The target is a protein containing the N-terminal domain of a PadR transcription regulator, a family of winged-helix DNA-binding proteins. Its site combines a helical surface with neighboring strands and loops.

Target sequence: MHDLTGFQRDVLYAIAGHDEPHGLAIKDELENYYETEILAGRLYPNLDTLVDKGLVEKGTVDRRTNSYSLTRRGRRETEARREWEQQYVGELLVDS

The binder is a helical minibinder of 72 residues.

Starting sequence: SIDHLSRDELLEFAKWQRDNDSDHAGFGTFLIYLIENGKLSDETYEYGLFRARESVRKNPDDGFLRRLAARQ

This is the structural model for those sequences.
């Protein structure tokens, strides 16, 4: 997690929030959050990086479509990061 | 060895990728869409070029990729 960019971390959260999304679903989710276009030339290299780091597993839905899921390590590290964040901002932002 | 691809060459590669590269089929499919609709950005082009170079390196005996590289 410490060697990821903020964008790569956001991609991990987008994958975690879905059940094995394809690249277009990830793109659409991030565009909704960022309120701006996310280029394929930005998204797909970062997905490849997450796969190479062992955090994301690439699957095939059919000949024309890839899917993405967290690996066991990716799930563990994403949850650990969320718990670390909760220590600092959880009560400030959620409880009013 | 692949330093540049024309629009038609990149489209040919994108189709090869969609049909022959299970790991990058999704990008291949999306690249076809972008090229055909005139929506290819410089950033996406550069990644497409990178994928073409990597495909040639990883598939030295593929006939299409060899011909694509030889056009350079």
């Amino acid at each position: 997690m410490h060697d990821l960019t903020g964008f790569q971390r956001d991609v991990l959260y987008a994958i975690a929030g879905h059940d094995e999304p394809h690249g277009l679903a990830i793109k659409d989710e991030l565009e909704n959050y960022y309120e701006t276009e996310i280029l394929a030339g930005r998204l797909y290299p970062n997905l490849d990086t997450l796969v190479d780091k062992g955090l994301v597993e690439k699957g095939t839905v059919d000949r024309r479509t890839n899917s993405y899921s967290l690996t066991r390590r990716g799930r563990r590290e994403t949850e650990a990061r969320r718990e670390w964040e909760q220590q600092y901002v959880g009560e400030l932002l959620v409880d009013s | 060895s692949i330093d540049h691809l024309s629009r038609d060459e990149l489209l040919e590669f994108a189709k090869w990728q969609r049909d022959n590269d299970s790991d990058h089929a999704g990008f291949g499919t999306f690249l076809i869409y972008l090229i055909e609709n005139g929506k290819l950005s410089d950033e996406t082009y550069e990644y497409g070029l990178f994928r073409a170079r990597e495909s040639v390196r990883k598939n030295p005996d593929d006939g299409f990729l060899r011909r694509l590289a030889a056009r350079q």

On the target, the helical side of the site includes Lys27, Ala40, Gly41, Tyr44, Pro45 and Asp48, while the strand and loop side includes Lys58 and the stretch from Arg63 to Asn66. All structures and binding effects here come from calculation, not from experiment. Each variant is built on, and compared with, the incumbent, meaning the best design so far.

The first variant is D23Y. The binder's Asp23 lies in the loop before helix 2 and forms a backbone hydrogen bond with target Lys58. The mutation is predicted to impair binding severely. No reliable pose emerges, so the tyrosine's contacts are unknown. A bulky ring may fit this loop poorly, and it removes a negative charge near the lysine.

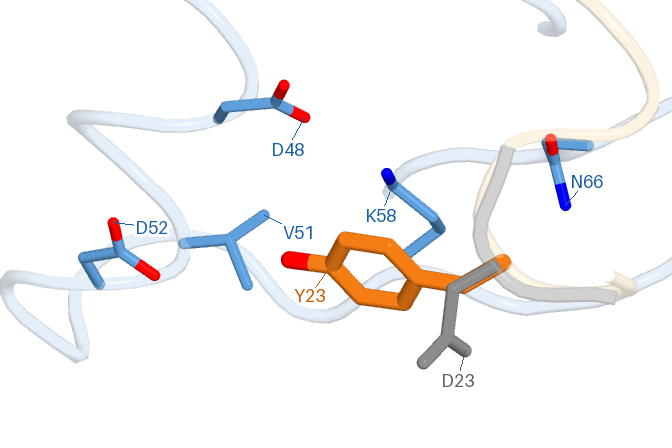
D23Y laid onto the incumbent's pose near target Lys58 and Asn66, with the old side chain in gray, the new one in orange and target residues in blue. Dashes in these pictures mark polar contacts in a single prediction; some don't hold up in repeat predictions, and the text doesn't count them.

Next, D19A is paired with L34M. Asp19, in binder helix 1, rests against target Arg63 and forms a salt bridge with it, while Leu34, in helix 2, only grazes target Ala40. The calculation strongly disfavors the pair and cannot place the binder with confidence. Losing the salt bridge is a plausible cause, though the two mutations cannot be separated here.

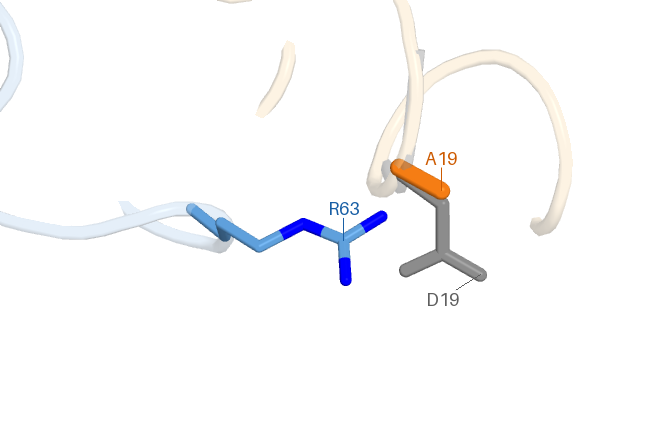
D19A laid onto the incumbent's pose, beside target Arg63.

D23P returns to the binder aspartate whose backbone bonds to target Lys58. A large loss of binding is predicted, again without a dependable pose. Proline has no amide hydrogen and restricts the backbone, which could distort the loop. Like tyrosine, it also gives up the negative charge.

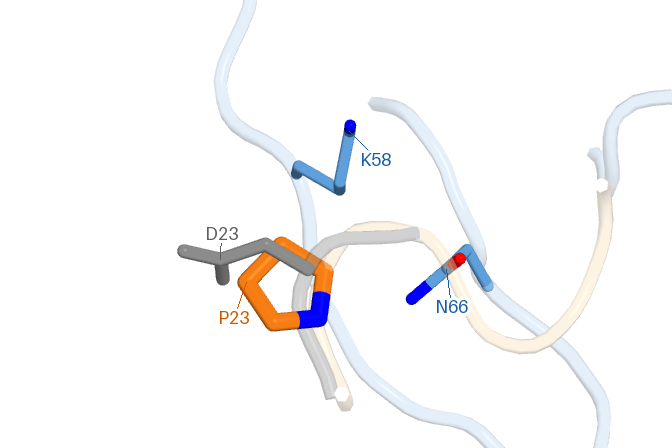
D23P laid onto the incumbent's pose, with target Lys58 and Asn66.

F30D replaces a phenylalanine in binder helix 2 that lies against target Lys27 and Ala40. This variant is predicted to improve binding greatly and becomes the incumbent. Asp30 packs against target Tyr44 and hydrogen-bonds to it, and binder Tyr47 gains contact with target Gly41. A spot bordered by a tyrosine hydroxyl and a lysine probably suits a small carboxylate better than a nonpolar ring.

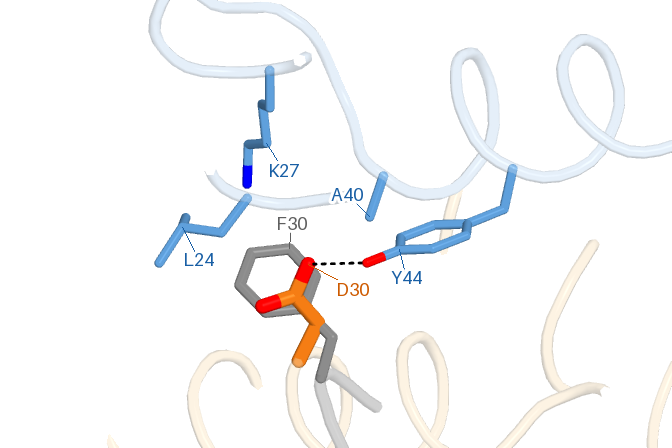
F30D among target Leu24, Lys27, Ala40 and Tyr44.

D30S and E43T are then tried together. Binder Asp30 bonds to target Tyr44, and Glu43, in helix 3, lies across target Leu39, Gly41 and Arg42. The combination is disfavored by the calculation. Ser30 makes only glancing contact with Ala40 and Tyr44, and Thr43 keeps Leu39 and Gly41 but no longer reaches Arg42. Each mutation shortens a side chain and removes a charge near a basic target residue, so either could be responsible.

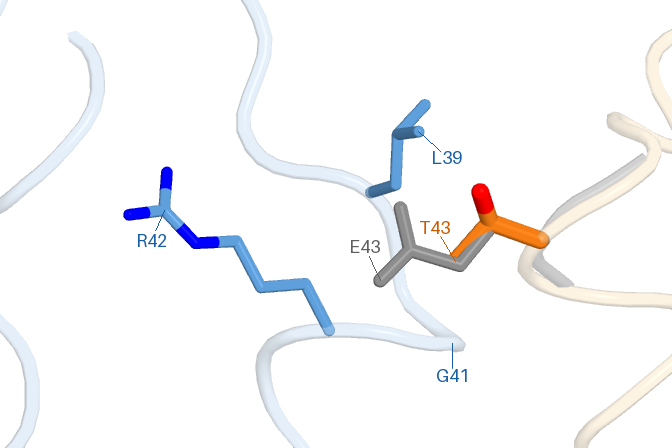
E43T beside target Leu39, Gly41 and Arg42.

Another variant combines D23L, at the binder's backbone link to target Lys58, with E43Q, at its contact with target Leu39, Gly41 and Arg42. Predicted binding falls sharply. Leu23 retains the backbone bond, Gln43 loses Leu39, and binder Tyr47 comes away from Gly41. The blame cannot be divided, but the result fits the other substitutions at position 23 in suggesting that the aspartate side chain matters beyond the backbone bond.

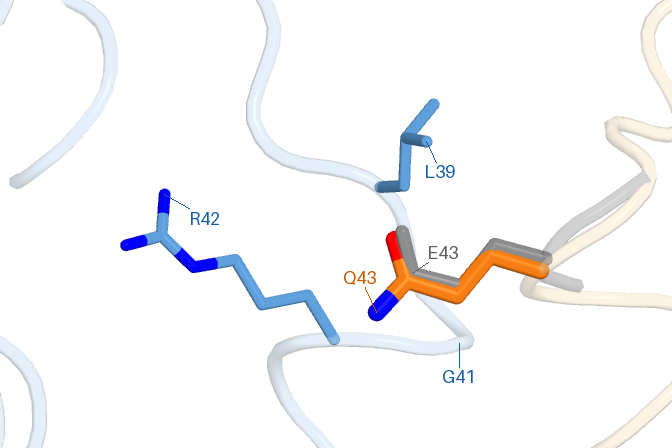
E43Q with target Leu39, Gly41 and Arg42.

A25L enlarges an alanine in binder helix 2 that touches target Arg64 and makes a backbone hydrogen bond to Asn66. It is strongly disfavored by the calculation. Leu25 keeps that bond and spreads over target Thr60, Arg63, Arg64 and Thr65, while binder Arg18 loses its packing against Arg64. Although the leucine touches more of the target, its bulk probably crowds this polar stretch.

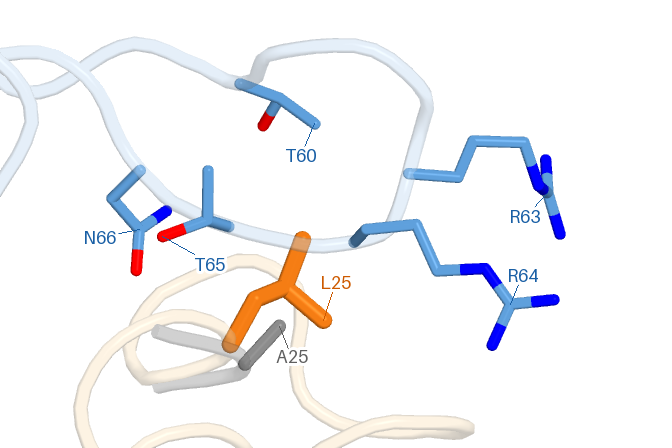
A25L against target Thr60 and Arg63 through Asn66.

In binder helix 3, Y47T replaces a tyrosine that covers target Gly41, Tyr44 and Pro45 and hydrogen-bonds to Asp48. The mutation is predicted to impair binding by a wide margin. Thr47 still touches Gly41 and Pro45 and bonds to the Gly41 backbone, but it reaches neither Tyr44 nor Asp48. Binder Arg51 picks up a salt bridge with Asp48, which apparently cannot make up for the ring's broad surface and distant hydroxyl.

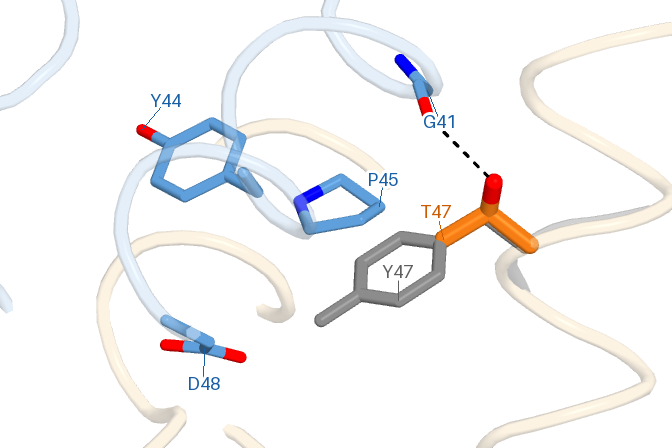
Y47T facing target Gly41, Tyr44, Pro45 and Asp48.

A25S and L34D come as a pair in binder helix 2. Ala25 contacts target Arg64 and Asn66, and Leu34 just brushes target Ala40. The calculation favors this variant, and both mutations pass into the new incumbent. Ser25 keeps the alanine's contacts and adds a hydrogen bond to the backbone of target Thr65, while Asp34 remains at the fringe of Ala40. Binder Phe27 gains packing on Ala40, and binder Thr44 loses its packing on Gly41. The added bond is a tempting explanation, but this variant alone cannot assign the credit.

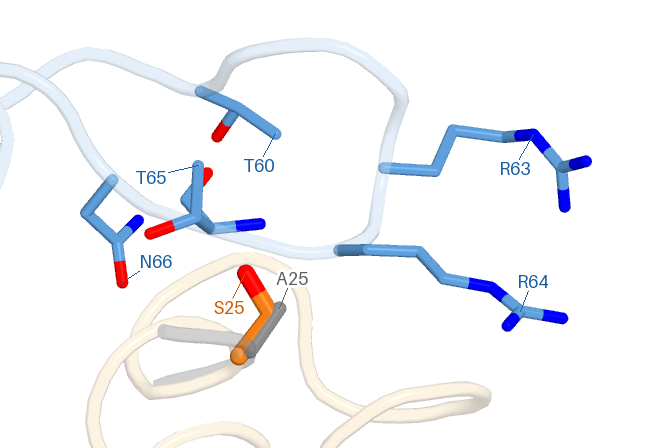
A25S alongside target Thr60 and Arg63 through Asn66.

L65F alters a leucine in binder helix 4 that has no persistent contact with the target. Predicted binding is essentially unchanged, and the incumbent stays. The phenylalanine makes no lasting contact either, consistent with a position outside the interface.

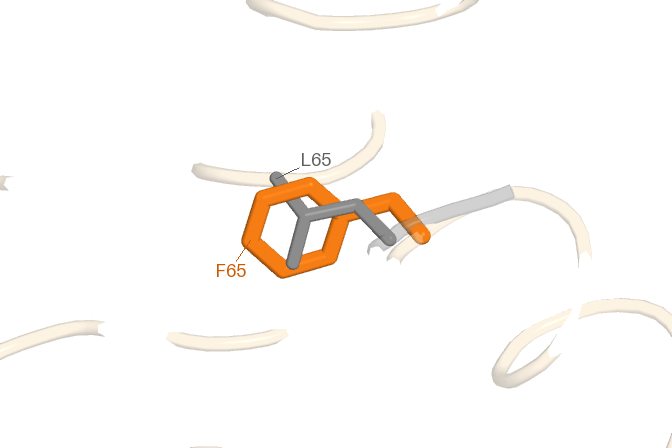
L65F, with no target residue near enough to be drawn.

D19G removes the side chain of binder Asp19, which in the current incumbent forms its salt bridge with target Arg64. The calculation weighs heavily against it. Gly19 has no stable target contact, and the binder seems to shift: its Ser41 leaves target Leu39, its Asp34 meets Leu39 and the Ala40 backbone, and its Lys39 touches target Glu37. The missing charge pair is a likely cause, as in the variant containing D19A, and glycine may also loosen helix 1.

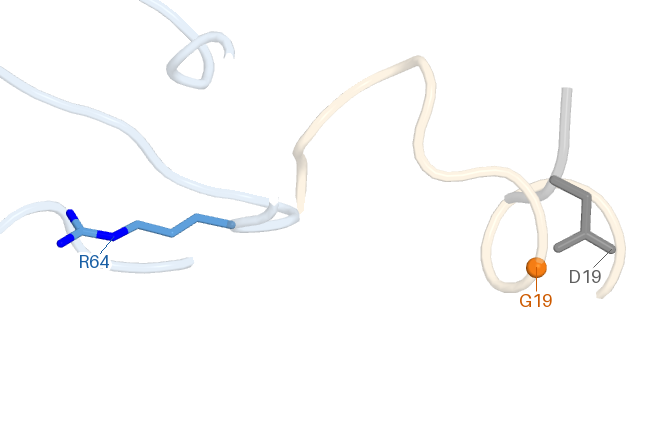
D19G next to target Arg64.

T29D changes a threonine in binder helix 2 that hydrogen-bonds to the backbone of target Arg64. This is predicted to impair binding greatly. Asp29 holds no steady contact, and binder Ser25, Ser41 and Tyr47 lose their links to target Asn66, Leu39 and Gly41, respectively, although binder Thr44 regains packing on Gly41. The threonine hydroxyl probably donates to a backbone carbonyl, a role that a carboxylate cannot fill even with an arginine nearby.

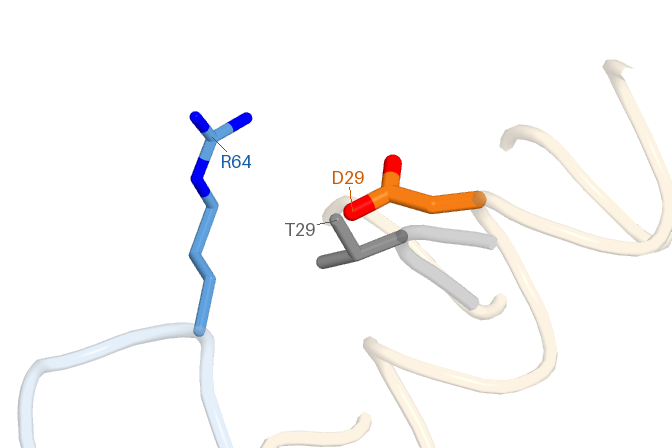
T29D next to target Arg64.

S25A restores the binder's original alanine in place of a serine that touches target Arg64 and bonds to Thr65 and Asn66. The calculation is about indifferent, so the incumbent keeps Ser25. Ala25 retains only the packing against Arg64, which suggests that the hydrogen bonds here add little. Because this variant still carries Asp34, it points to L34D as the main source of the earlier gain. That residue's slight contact does not explain the benefit, though attraction to the site's basic residues is possible.

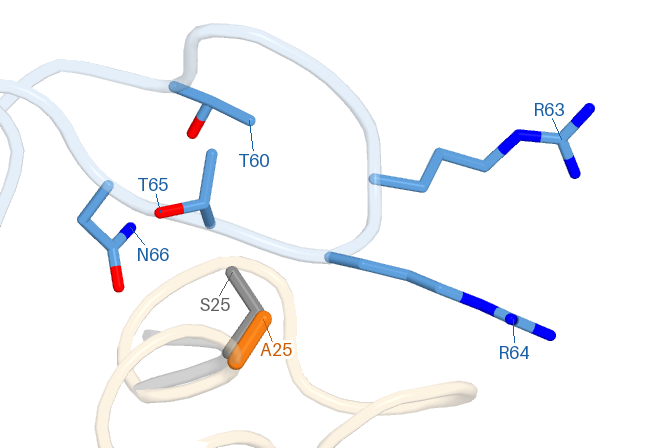
S25A with target Thr60 and Arg63 through Asn66.

T44L replaces the threonine in binder helix 3 that hydrogen-bonds to the backbone of target Gly41. It is heavily disfavored, and the calculation settles on no trustworthy pose. Leucine lacks the hydroxyl and is probably too large for such a close approach to the target's main chain.

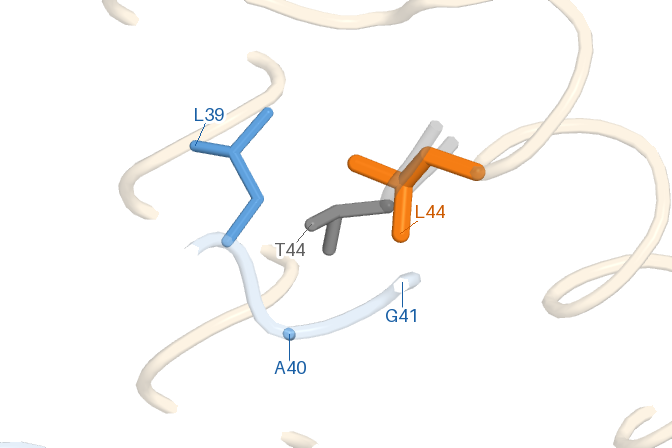
T44L near target Leu39, Ala40 and Gly41.

L5I is combined with G26D. Binder Leu5 sits in a loop with no regular target contact, whereas Gly26, in helix 2, makes a backbone hydrogen bond to target Asn66. Together they are predicted to impair binding. Ile5 stays off the interface. Asp26 keeps the backbone bond, packs against target Tyr44, Thr65 and Asn66, and bonds to the backbones of Gly23 and Asn66. Binder Asp19, Ser25 and Asp34 also gain contacts, but Thr29 loses its bond to target Arg64, Ser41 leaves Leu39 and Tyr47 leaves Gly41. A side chain at position 26 may push the binder out of its seat.

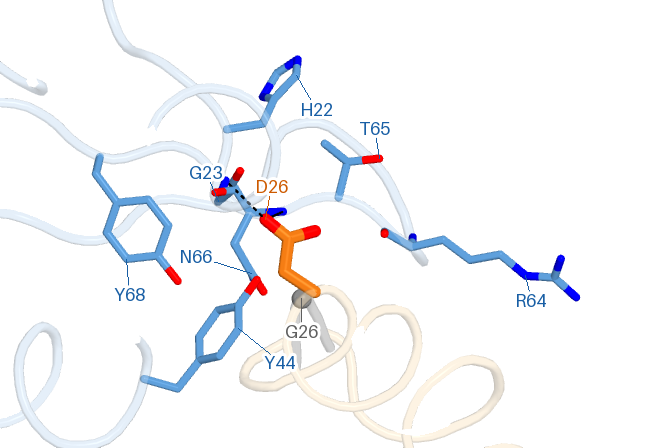
G26D among target Gly23, Tyr44, Thr65 and Asn66.

G26D is also tried with S25A, changing neighboring binder residues that both bond to target Asn66, with Ser25 also contacting Arg64 and Thr65. The calculation disfavors this pairing. Ala25 touches only Arg64, and Asp26 presses against Tyr44 and Asn66 while keeping its backbone bond. Binder Thr29 and Tyr47 again lose their links to Arg64 and Gly41. Since S25A alone is neutral, G26D is the likely cause, probably because little room exists here for a side chain.

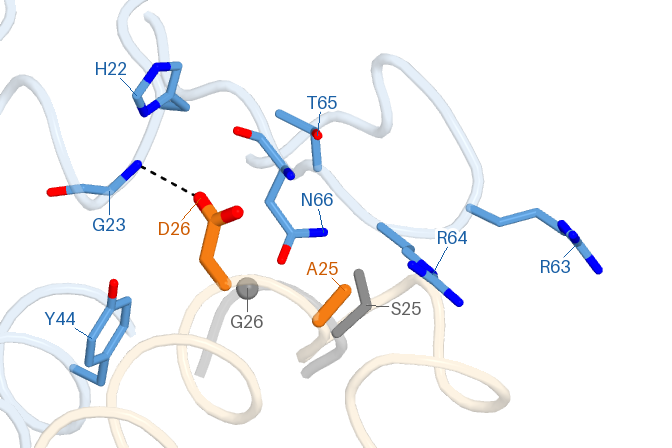
G26D and S25A beside target Tyr44 and Arg63 through Asn66.

The best design overall carries A25S, F30D and L34D. It is predicted to bind far better than the starting design, and its interface is modelled with confidence. In that model, binder Asp30 also forms a salt bridge with target Lys27, and binder Asp23 forms one with target Lys58.

Final sequence: SIDHLSRDELLEFAKWQRDNDSDHSGFGTDLIYDIENGKLSDETYEYGLFRARESVRKNPDDGFLRRLAARQ

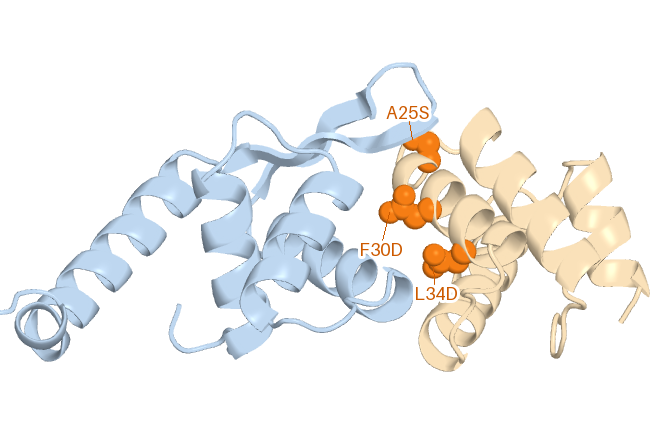
The final complex, with the target in pale blue, the binder in pale orange and the side chains that differ from the start as orange spheres.

For this target, the predictions favor a binder with well-placed acidic side chains: Asp19 by the target's Arg63 and Arg64, Asp23 by Lys58, and Asp30 between Lys27 and Tyr44. Asp34 at the rim also appears helpful, for reasons that remain uncertain. Glu43 near target Arg42 looks worth keeping, although it is changed only alongside other mutations.

Where the binder approaches the target's backbone, the predictions favor small residues: alanine or serine at 25, glycine at 26, and threonines at 29 and 44 to bond with target Arg64 and Gly41. Position 47 calls for the reach of tyrosine, which covers target Gly41 and Pro45 and bonds to Asp48. The changes to avoid are removing the aspartates at 19, 23 or 30, adding bulk at 25 or 44, shortening Tyr47, and placing aspartate at 26 or 29. Neither extra contacts nor extra negative charge is enough to improve predicted binding unless the side chain fits its position.